The target is a Mut7-C RNAse domain-containing protein from an unclassified Nitrospinota bacterium, and the sequence used here may cover just one domain. The binding site centres on a strand, the loop leading into it and the neighbouring helices. The binder is a 119-residue nanobody (VHH). Every structure and outcome below is a computed prediction, untested by experiment.

Target sequence: MKFIVDLTMGRLAKWLRIAGYDTVFYNSANLDKLIEIASKEGRMILTRNSGFIKKKKKTFEEKGIPFLLLTSDRVEDQLKGVAANFKLNLKGNPFTLCIDCNKPLVKISKEDVAGKVPEFVYQNYNEFVQCSNCKKIFWGGTHKERMEGIIKAVIEN

Starting nanobody: QVQLVESGGGLVQAGGSLRLSCTASGRTGTPFRSAWFRQAPGKEREFLATVFSSDSRFYYMDSVKGRFTISRDKGKNTVYLQMDSLKPEDTAVYYCTAQFEKDPSKMYWGQGTQVTVSS

Predicted structure:
Amino acid sequence: MKFIVDLTMGRLAKWLRIAGYDTVFYNSANLDKLIEIASKEGRMILTRNSGFIKKKKKTFEEKGIPFLLLTSDRVEDQLKGVAANFKLNLKGNPFTLCIDCNKPLVKISKEDVAGKVPEFVYQNYNEFVQCSNCKKIFWGGTHKERMEGIIKAVIEN
Amino acid sequence: QVQLVESGGGLVQAGGSLRLSCTASGRTGTPFRSAWFRQAPGKEREFLATVFSSDSRFYYMDSVKGRFTISRDKGKNTVYLQMDSLKPEDTAVYYCTAQFEKDPSKMYWGQGTQVTVSS
């Protein structure tokens, strides 16, 4: 399942990527271009903008791309809504995509991260992944643990 | 409220055909958009085709265009997917969905029906 989100929903894009779902953040007000990308790439449109849906009703009908209107401004509620409506498995492939680049993460050995992460992180963590595009290194930490906790709460609630 | 039930799946030889059905119960009389998705083993669900109940418009993804036909029986709240020239890569669980124009925050899903295409 692939997604595209509008310019107001960049946080949701990051959380969907953490859960392993390919998600484009379309950071522009050009709604026709957003629909074009969604159609060409087979992406489900996620938006909070009810006016977008109404204004582009004929375009949606012509392109036939599924969309979901999200009514909450809380990202946890948004993630819960997407998962429920699209039957997502948020535990299926977590931490397989870079939250910034939307590109694959690959395992990297602890030896190869020496000097590339804070010393405290190096001393206390043994599992690291790296973005195949931006080369940013990720590890289990407060950020990861917080996001895992949020995903768990969405699944269990 | 709305319940969707798919049927018509099964085992078929490559080059064969199947017709899937999706029957809706519950809320009736309101136009909605219907679509088909599928999920192959070890893969994510993928969108296939859609039909708009209000004007009978159709859209197909390139992977199934010309081989699959979506249709609707308005009187029975039933949507069909005719699948022709089936290939082994069409093996998946097939799901129907429904969405109301007046409630775009909800999508309804069926339980799925298995389609297996043997070579």

Numbering runs sequentially along each chain, without an antibody scheme. The heart of the site is the target's largely hydrophobic stretch from Gly64 to Leu69, flanked by a charged helix (Lys57, Glu61, Glu62) and a patch spanning Asn85 to Lys87. The nanobody meets it with framework residues and all three binding loops, CDR1 to CDR3. Mutations are always in the nanobody, and each candidate is built from and compared with the current lead, initially the starting design.

The first candidate is R33K/T50V/S105N. Arg33 in CDR1 hydrogen-bonds to the backbone of target Ile65 and lies against Pro66 and Phe67. Thr50 in CDR2 touches target Gly64, and Ser105 in CDR3 touches target Leu69. R33K/T50V/S105N greatly weakens predicted binding. No reliable bound structure emerges, so the loss cannot be traced to any one mutation.

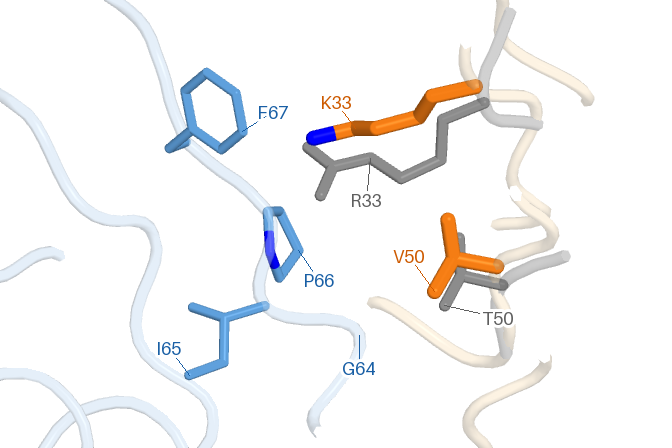
R33K and T50V near target Gly64 to Phe67, with old side chains in gray, new ones in orange and target residues in blue. Here and below, any dashes link polar atoms that lie close in one sampled model; the description keeps to bonds found in a majority of the models.

In S54G/D55Y/S105G, two mutations fall in CDR2, where Ser54 grazes target Glu61 and Asp55 holds a negative charge near that same acid. The third removes the serine beside target Leu69. S54G/D55Y/S105G — predicted call: worse. The nanobody's placement becomes uncertain. Two new glycines may loosen the loops enough to outweigh any relief from repulsion.

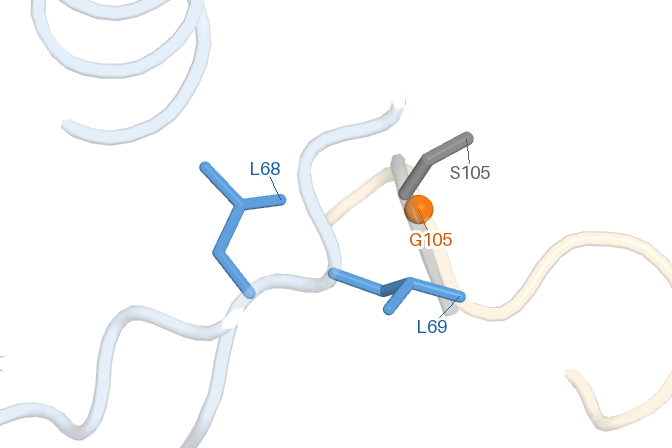
S105G beside target Leu68 and Leu69.

Y59G removes a CDR2 ring that rests on target Lys63, Gly64 and Ile65. Put simply, Y59G is predicted to make this binder stick about as before. The glycine makes no lasting contact, and nanobody Arg33 loses its hold on target Ile65 and Phe67, while nanobody Met107 settles against target Asn85. The tyrosine appears dispensable, but the current lead stays.

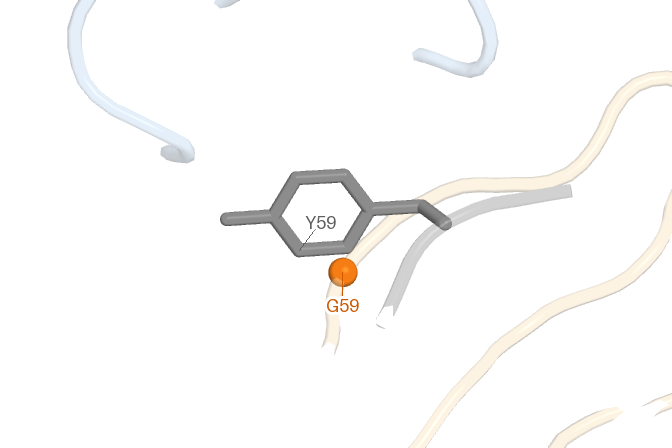
Y59G, with the old binder overlaid on the new pose and no target residue near enough to draw.

E101S replaces a CDR3 glutamate that forms a salt bridge with target Lys57. On this prediction, E101S would make binding essentially no different. The serine has no stable partner. Salt bridges often barely repay the cost of drawing two charges away from water, which may be the case here.

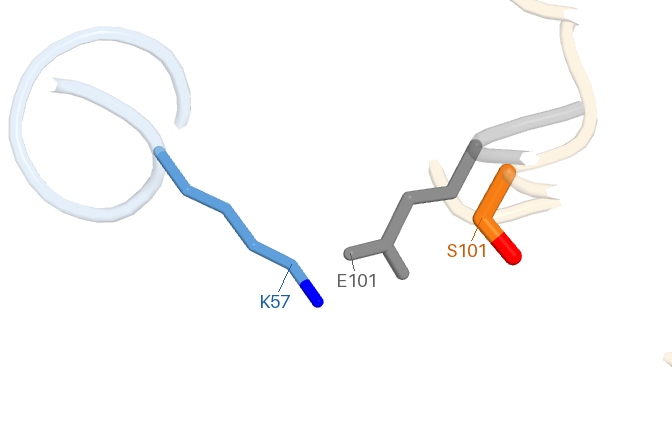
E101S near target Lys57.

R57E/P104G alters Arg57 in CDR2, which only brushes target Lys58, Glu61 and Glu62, and Pro104 in CDR3, which nestles against target Ile53, Phe67 and Leu69 and shares a backbone hydrogen bond with that leucine. When you put R57E/P104G into the binder, predicted affinity falls sharply. There is no dependable complex to inspect. Glutamate could repel the acidic helix, while glycine gives up proline's rigidity and hydrophobic surface.

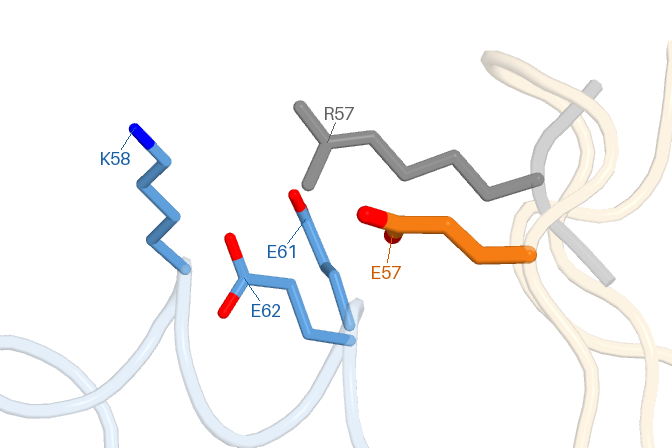
R57E near target Lys58, Glu61 and Glu62.

M107F changes a CDR3 methionine that touches target Phe86 and bonds through its backbone to target Asn85. M107F has no appreciable effect on predicted binding. The phenylalanine keeps both interactions and also reaches target Pro66, Phe67 and Leu68. More contact need not mean a better design, and the mutation is not kept.

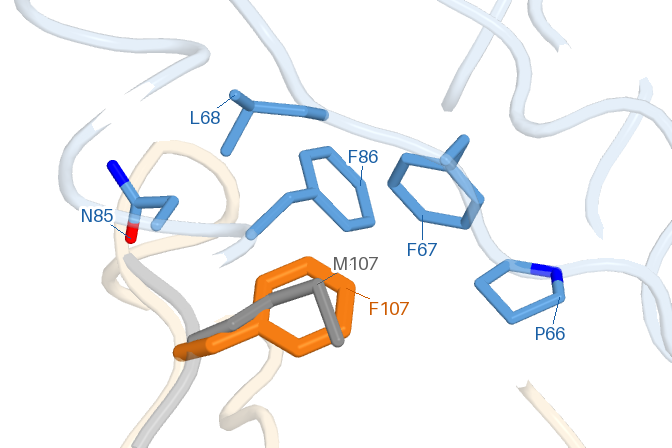
M107F among target Pro66, Phe67, Leu68, Asn85 and Phe86.

E101V/S105Q replaces the CDR3 partners of target Lys57 and Leu69. E101V/S105Q — predicted call: no real difference. The valine meets target Lys57, Phe60, Glu61 and Phe67, and the glutamine spans target Leu69 and Thr71. The nanobody shifts, however, and its Phe47, Thr50 and Phe52 lose some contact, so gains and losses may cancel.

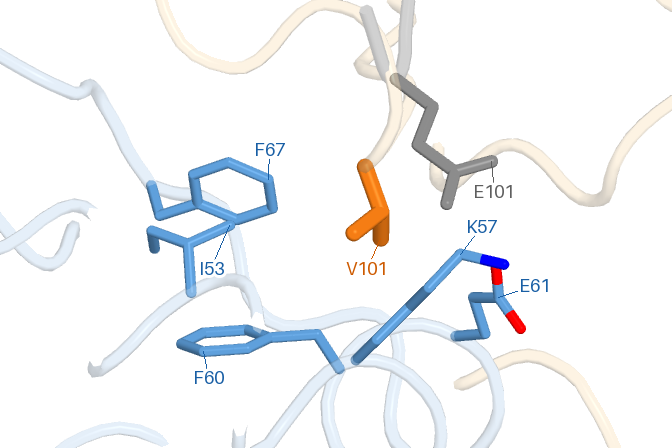
E101V among target Ile53, Lys57, Phe60, Glu61 and Phe67.

T50Q/R57D/Q99Y changes the threonine against target Gly64, the arginine near the charged helix, and Gln99 in CDR3, which hydrogen-bonds to the backbone of target Phe67. Put simply, T50Q/R57D/Q99Y is expected to make this binder stick far less tightly. Its bound position is unresolved. Crowding, charge repulsion and a lost hydrogen bond are all plausible contributors.

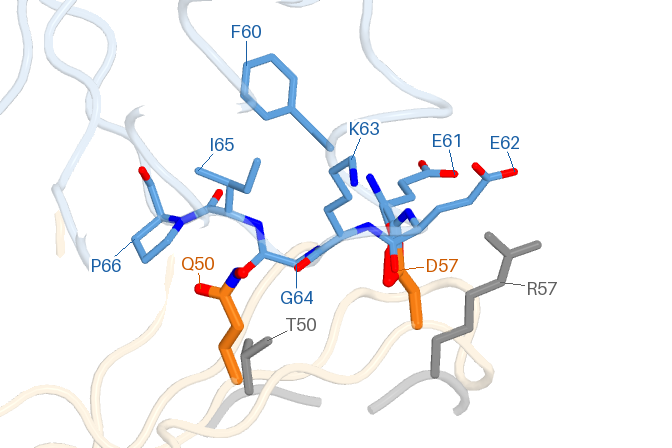
R57D and T50Q along target Phe60 to Pro66.

T50V/E101T/K106R replaces the residues touching target Gly64 and Lys57, along with Lys106 in CDR3, which skims target Leu68 and Asn85. On this prediction, T50V/E101T/K106R would make binding weaker. Without a trustworthy structure, the contacts offer no explanation.

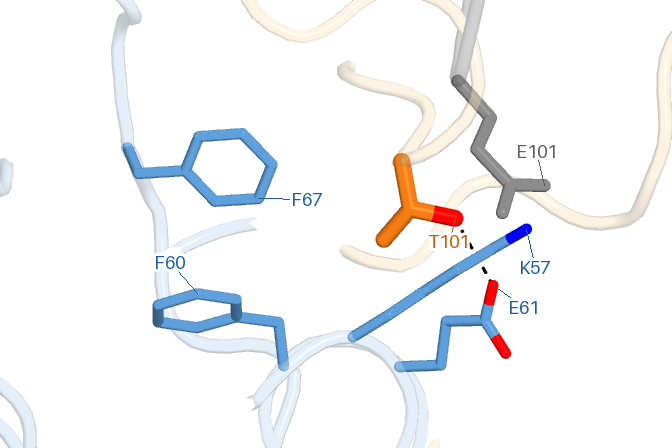
E101T near target Lys57, Phe60, Glu61 and Phe67.

R57Y changes only the arginine lying at the fringe of target Lys58, Glu61 and Glu62. When you put R57Y into the binder, computed affinity falls steeply, and no convincing complex forms. Arg57 therefore matters despite its slight contact. Its positive charge probably attracts the two glutamates from a distance, which also fits the losses in both candidates that made it acidic.

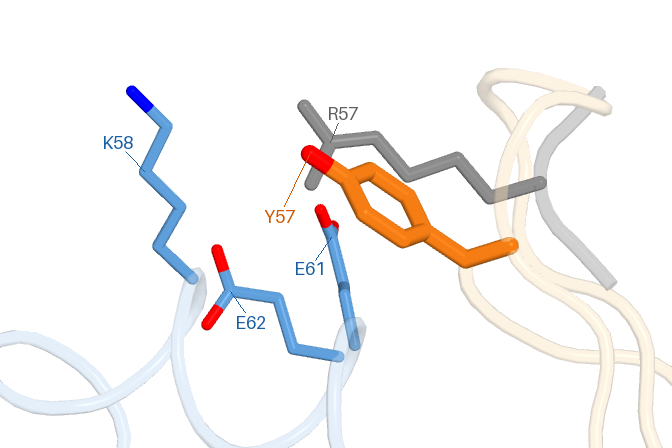
R57Y near target Lys58, Glu61 and Glu62.

E101Y puts an aromatic ring in place of the glutamate paired with target Lys57. E101Y weakens predicted binding and leaves the docking uncertain. Since serine is tolerated here, losing the salt bridge is an unlikely cause. The broad, rigid ring may fit poorly beside the helix.

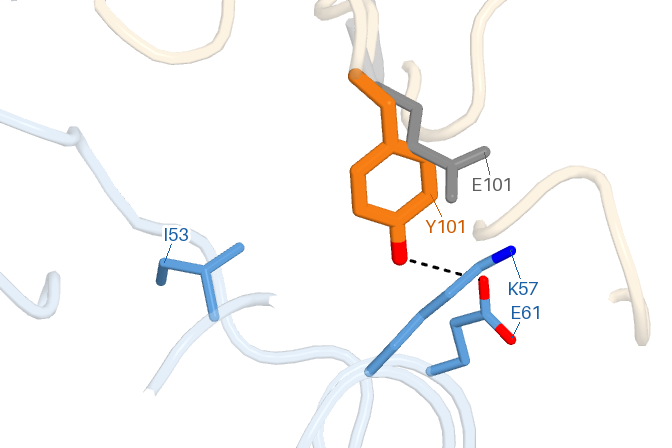
E101Y near target Ile53, Lys57 and Glu61.

T50I/F52H/S105I alters the small residues against target Gly64 and Leu69, plus Phe52 in CDR2, which covers target Phe60, Glu61 and Gly64. T50I/F52H/S105I — predicted call: much worse. No new contacts can be assigned, though polar histidine may be a poor partner for target Phe60. Every candidate that changes nanobody Thr50 has lost ground, but always with other mutations present.

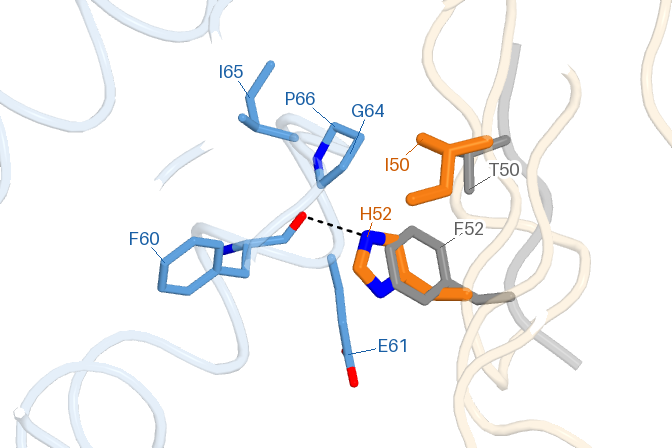
F52H and T50I near target Phe60, Glu61, Gly64, Ile65 and Pro66.

M107L swaps the methionine beside target Asn85 and Phe86 for a branched side chain. Put simply, M107L is predicted to make this binder stick more tightly, and this candidate becomes the current lead. Leucine keeps the same contacts, while nanobody Gln99 settles onto target Phe67 and nanobody Asp55 no longer lies close to target Glu61. Less flexible than methionine and smaller than phenylalanine, leucine may fill this spot at lower cost.

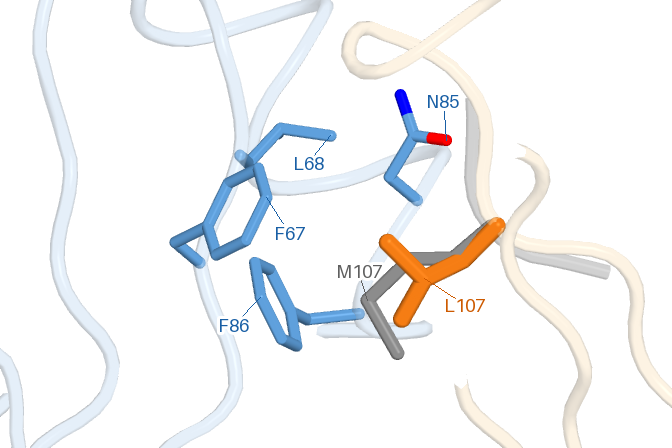
M107L among target Phe67, Leu68, Asn85 and Phe86.

K102D/S105T reverses the charge of Lys102, a CDR3 residue with no regular target partner, and adds a methyl group to the serine against target Leu69. On this prediction, K102D/S105T would make binding much stronger, and both mutations join M107L in the current lead. The threonine still touches Leu69 and the aspartate has no partner either, so the contacts do not explain the gain. A change in loop shape or electrostatics is possible.

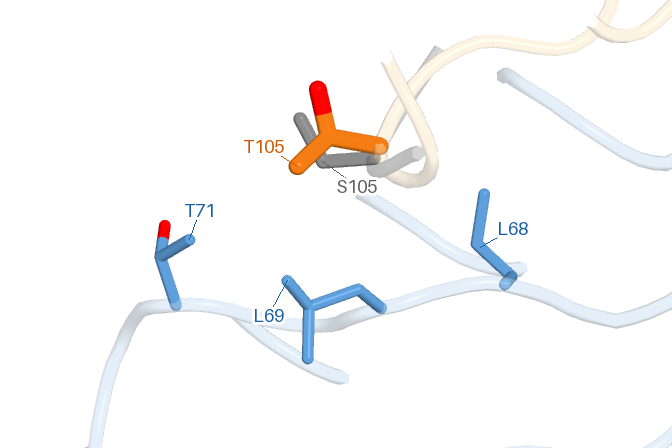
S105T beside target Leu68, Leu69 and Thr71.

R33G/D55H/E101R involves all three loops. In the current lead, Arg33 bonds to the backbone of target Phe60 and also touches Gly64, Ile65 and Phe67. Nanobody Asp55 has no steady partner, and nanobody Glu101 pairs with target Lys57 but sits near the like-charged Glu61. When you put R33G/D55H/E101R into the binder, predicted affinity rises, and all three are carried forward. Arg101 now forms a salt bridge with target Glu61, though it lies near the positive Lys57, and His55 meets target Glu62. Gly33 makes no lasting contact, but its neighbour Phe32 gains target Glu61 and Phe67. The new charge pair and extra room for that ring may both help.

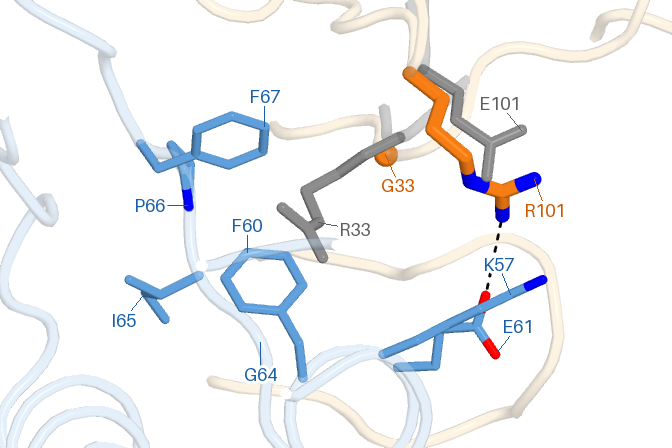
R33G and E101R near target Lys57, Phe60, Glu61 and Gly64 to Phe67.

Q99M/L107Y replaces the glutamine bonded to the backbone of target Phe67 and the leucine against target Asn85 and Phe86. Q99M/L107Y greatly weakens predicted binding. Methionine still touches Phe67 but loses the hydrogen bond. Tyrosine bonds to that backbone instead, while nanobody framework residues Phe37 and Phe47 lose contact with target Met44. The pair may thus pry the framework from its seat, though neither mutation is tested alone.

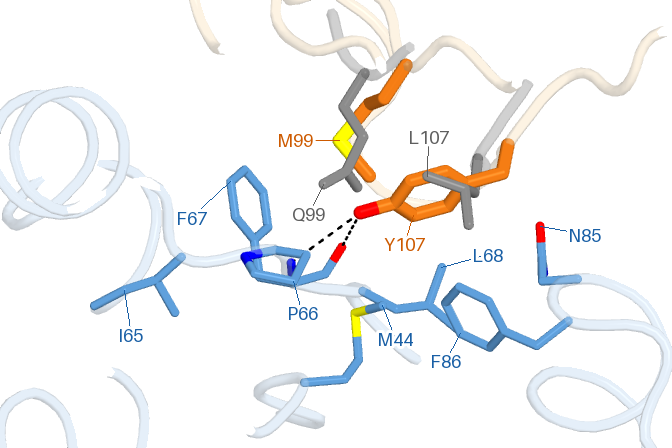
L107Y and Q99M among target Met44, Ile65 to Leu68, Asn85 and Phe86.

F32L/T105S shrinks the CDR1 residue touching target Ile53, Phe60, Glu61 and Phe67, and restores serine beside target Leu69. F32L/T105S — predicted call: about the same, so the current lead stands. The new leucine retains only Phe67, but nanobody Ser105 and Ser54 bond to the backbones of target Leu69 and Glu61, respectively, perhaps compensating.

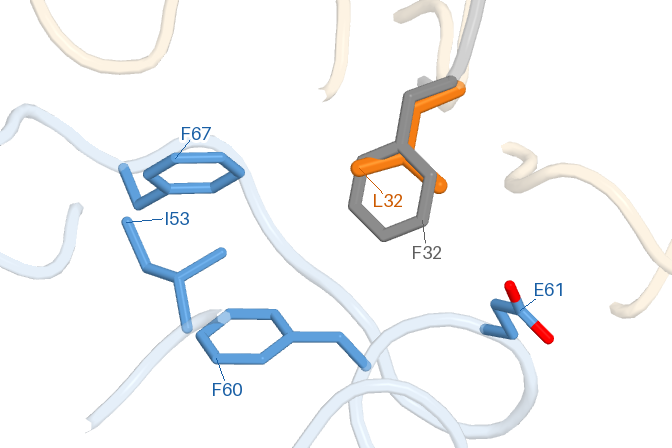
F32L among target Ile53, Phe60, Glu61 and Phe67.

F32L/Y59W/T105F combines the same CDR1 mutation with larger replacements for Tyr59, now against target Glu41, Gly42 and Ile65, and for Thr105, beside target Leu69. Put simply, F32L/Y59W/T105F is expected to make this binder stick less tightly. Leu32 loses target Ile53 and Phe60, Trp59 loses target Ile65, and Phe105 adds target Thr71. Because F32L is tolerated alongside T105S, the two bulky rings are the likelier cause.

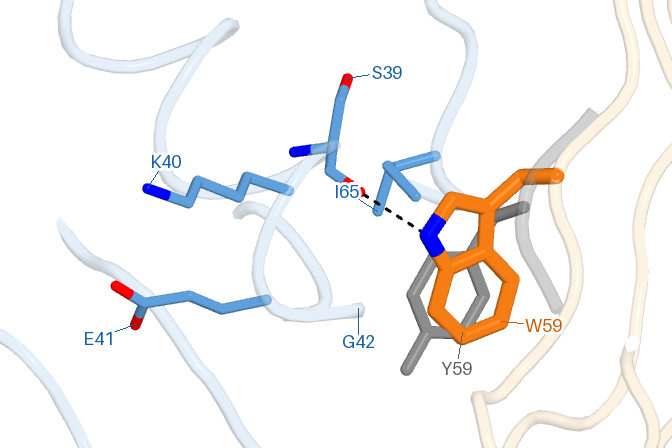
Y59W near target Ser39 to Gly42 and Ile65.

The best design overall is R33G/D55H/E101R/K102D/S105T/M107L. It is predicted to bind far better than the starting nanobody, with a confidently modelled interface.

Final sequence: QVQLVESGGGLVQAGGSLRLSCTASGRTGTPFGSAWFRQAPGKEREFLATVFSSHSRFYYMDSVKGRFTISRDKGKNTVYLQMDSLKPEDTAVYYCTAQFRDDPTKLYWGQGTQVTVSS

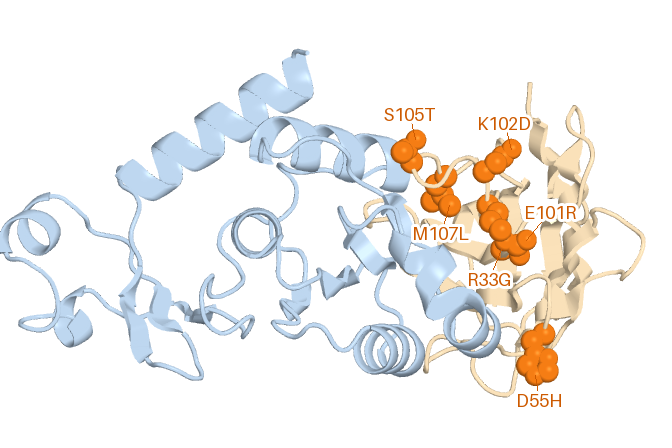
The final complex, with the target in pale blue, the nanobody in pale orange and side chains that differ from the start as orange spheres.

Against this target, the predictions favor a binder that covers the central strand with hydrophobic side chains and hydrogen-bonds to its backbone. Nanobody Gln99 and Pro104 make those bonds at target Phe67 and Leu69, while nanobody Phe32 and Phe52 gather around target Phe60. Framework Phe37 and Phe47 cover target Met44, and nanobody Leu107 and Trp109 hold the Asn85 to Lys87 patch.

The clearest preferences, each isolated by a single mutation, are arginine at binder position 57, near the target's glutamates, and leucine at 107. Gly33, His55 and Arg101 are favored as a group, and Asp102 and Thr105 as a pair. In the starting design, positions 59 and 101 tolerate small side chains. The predictions argue against removing Arg57 or placing tyrosine at 101. With less certainty, since these mutations come only in combinations, they also discourage replacing Thr50, Phe52, Gln99 or Pro104, and adding tryptophan at 59, phenylalanine at 105 or tyrosine at 107.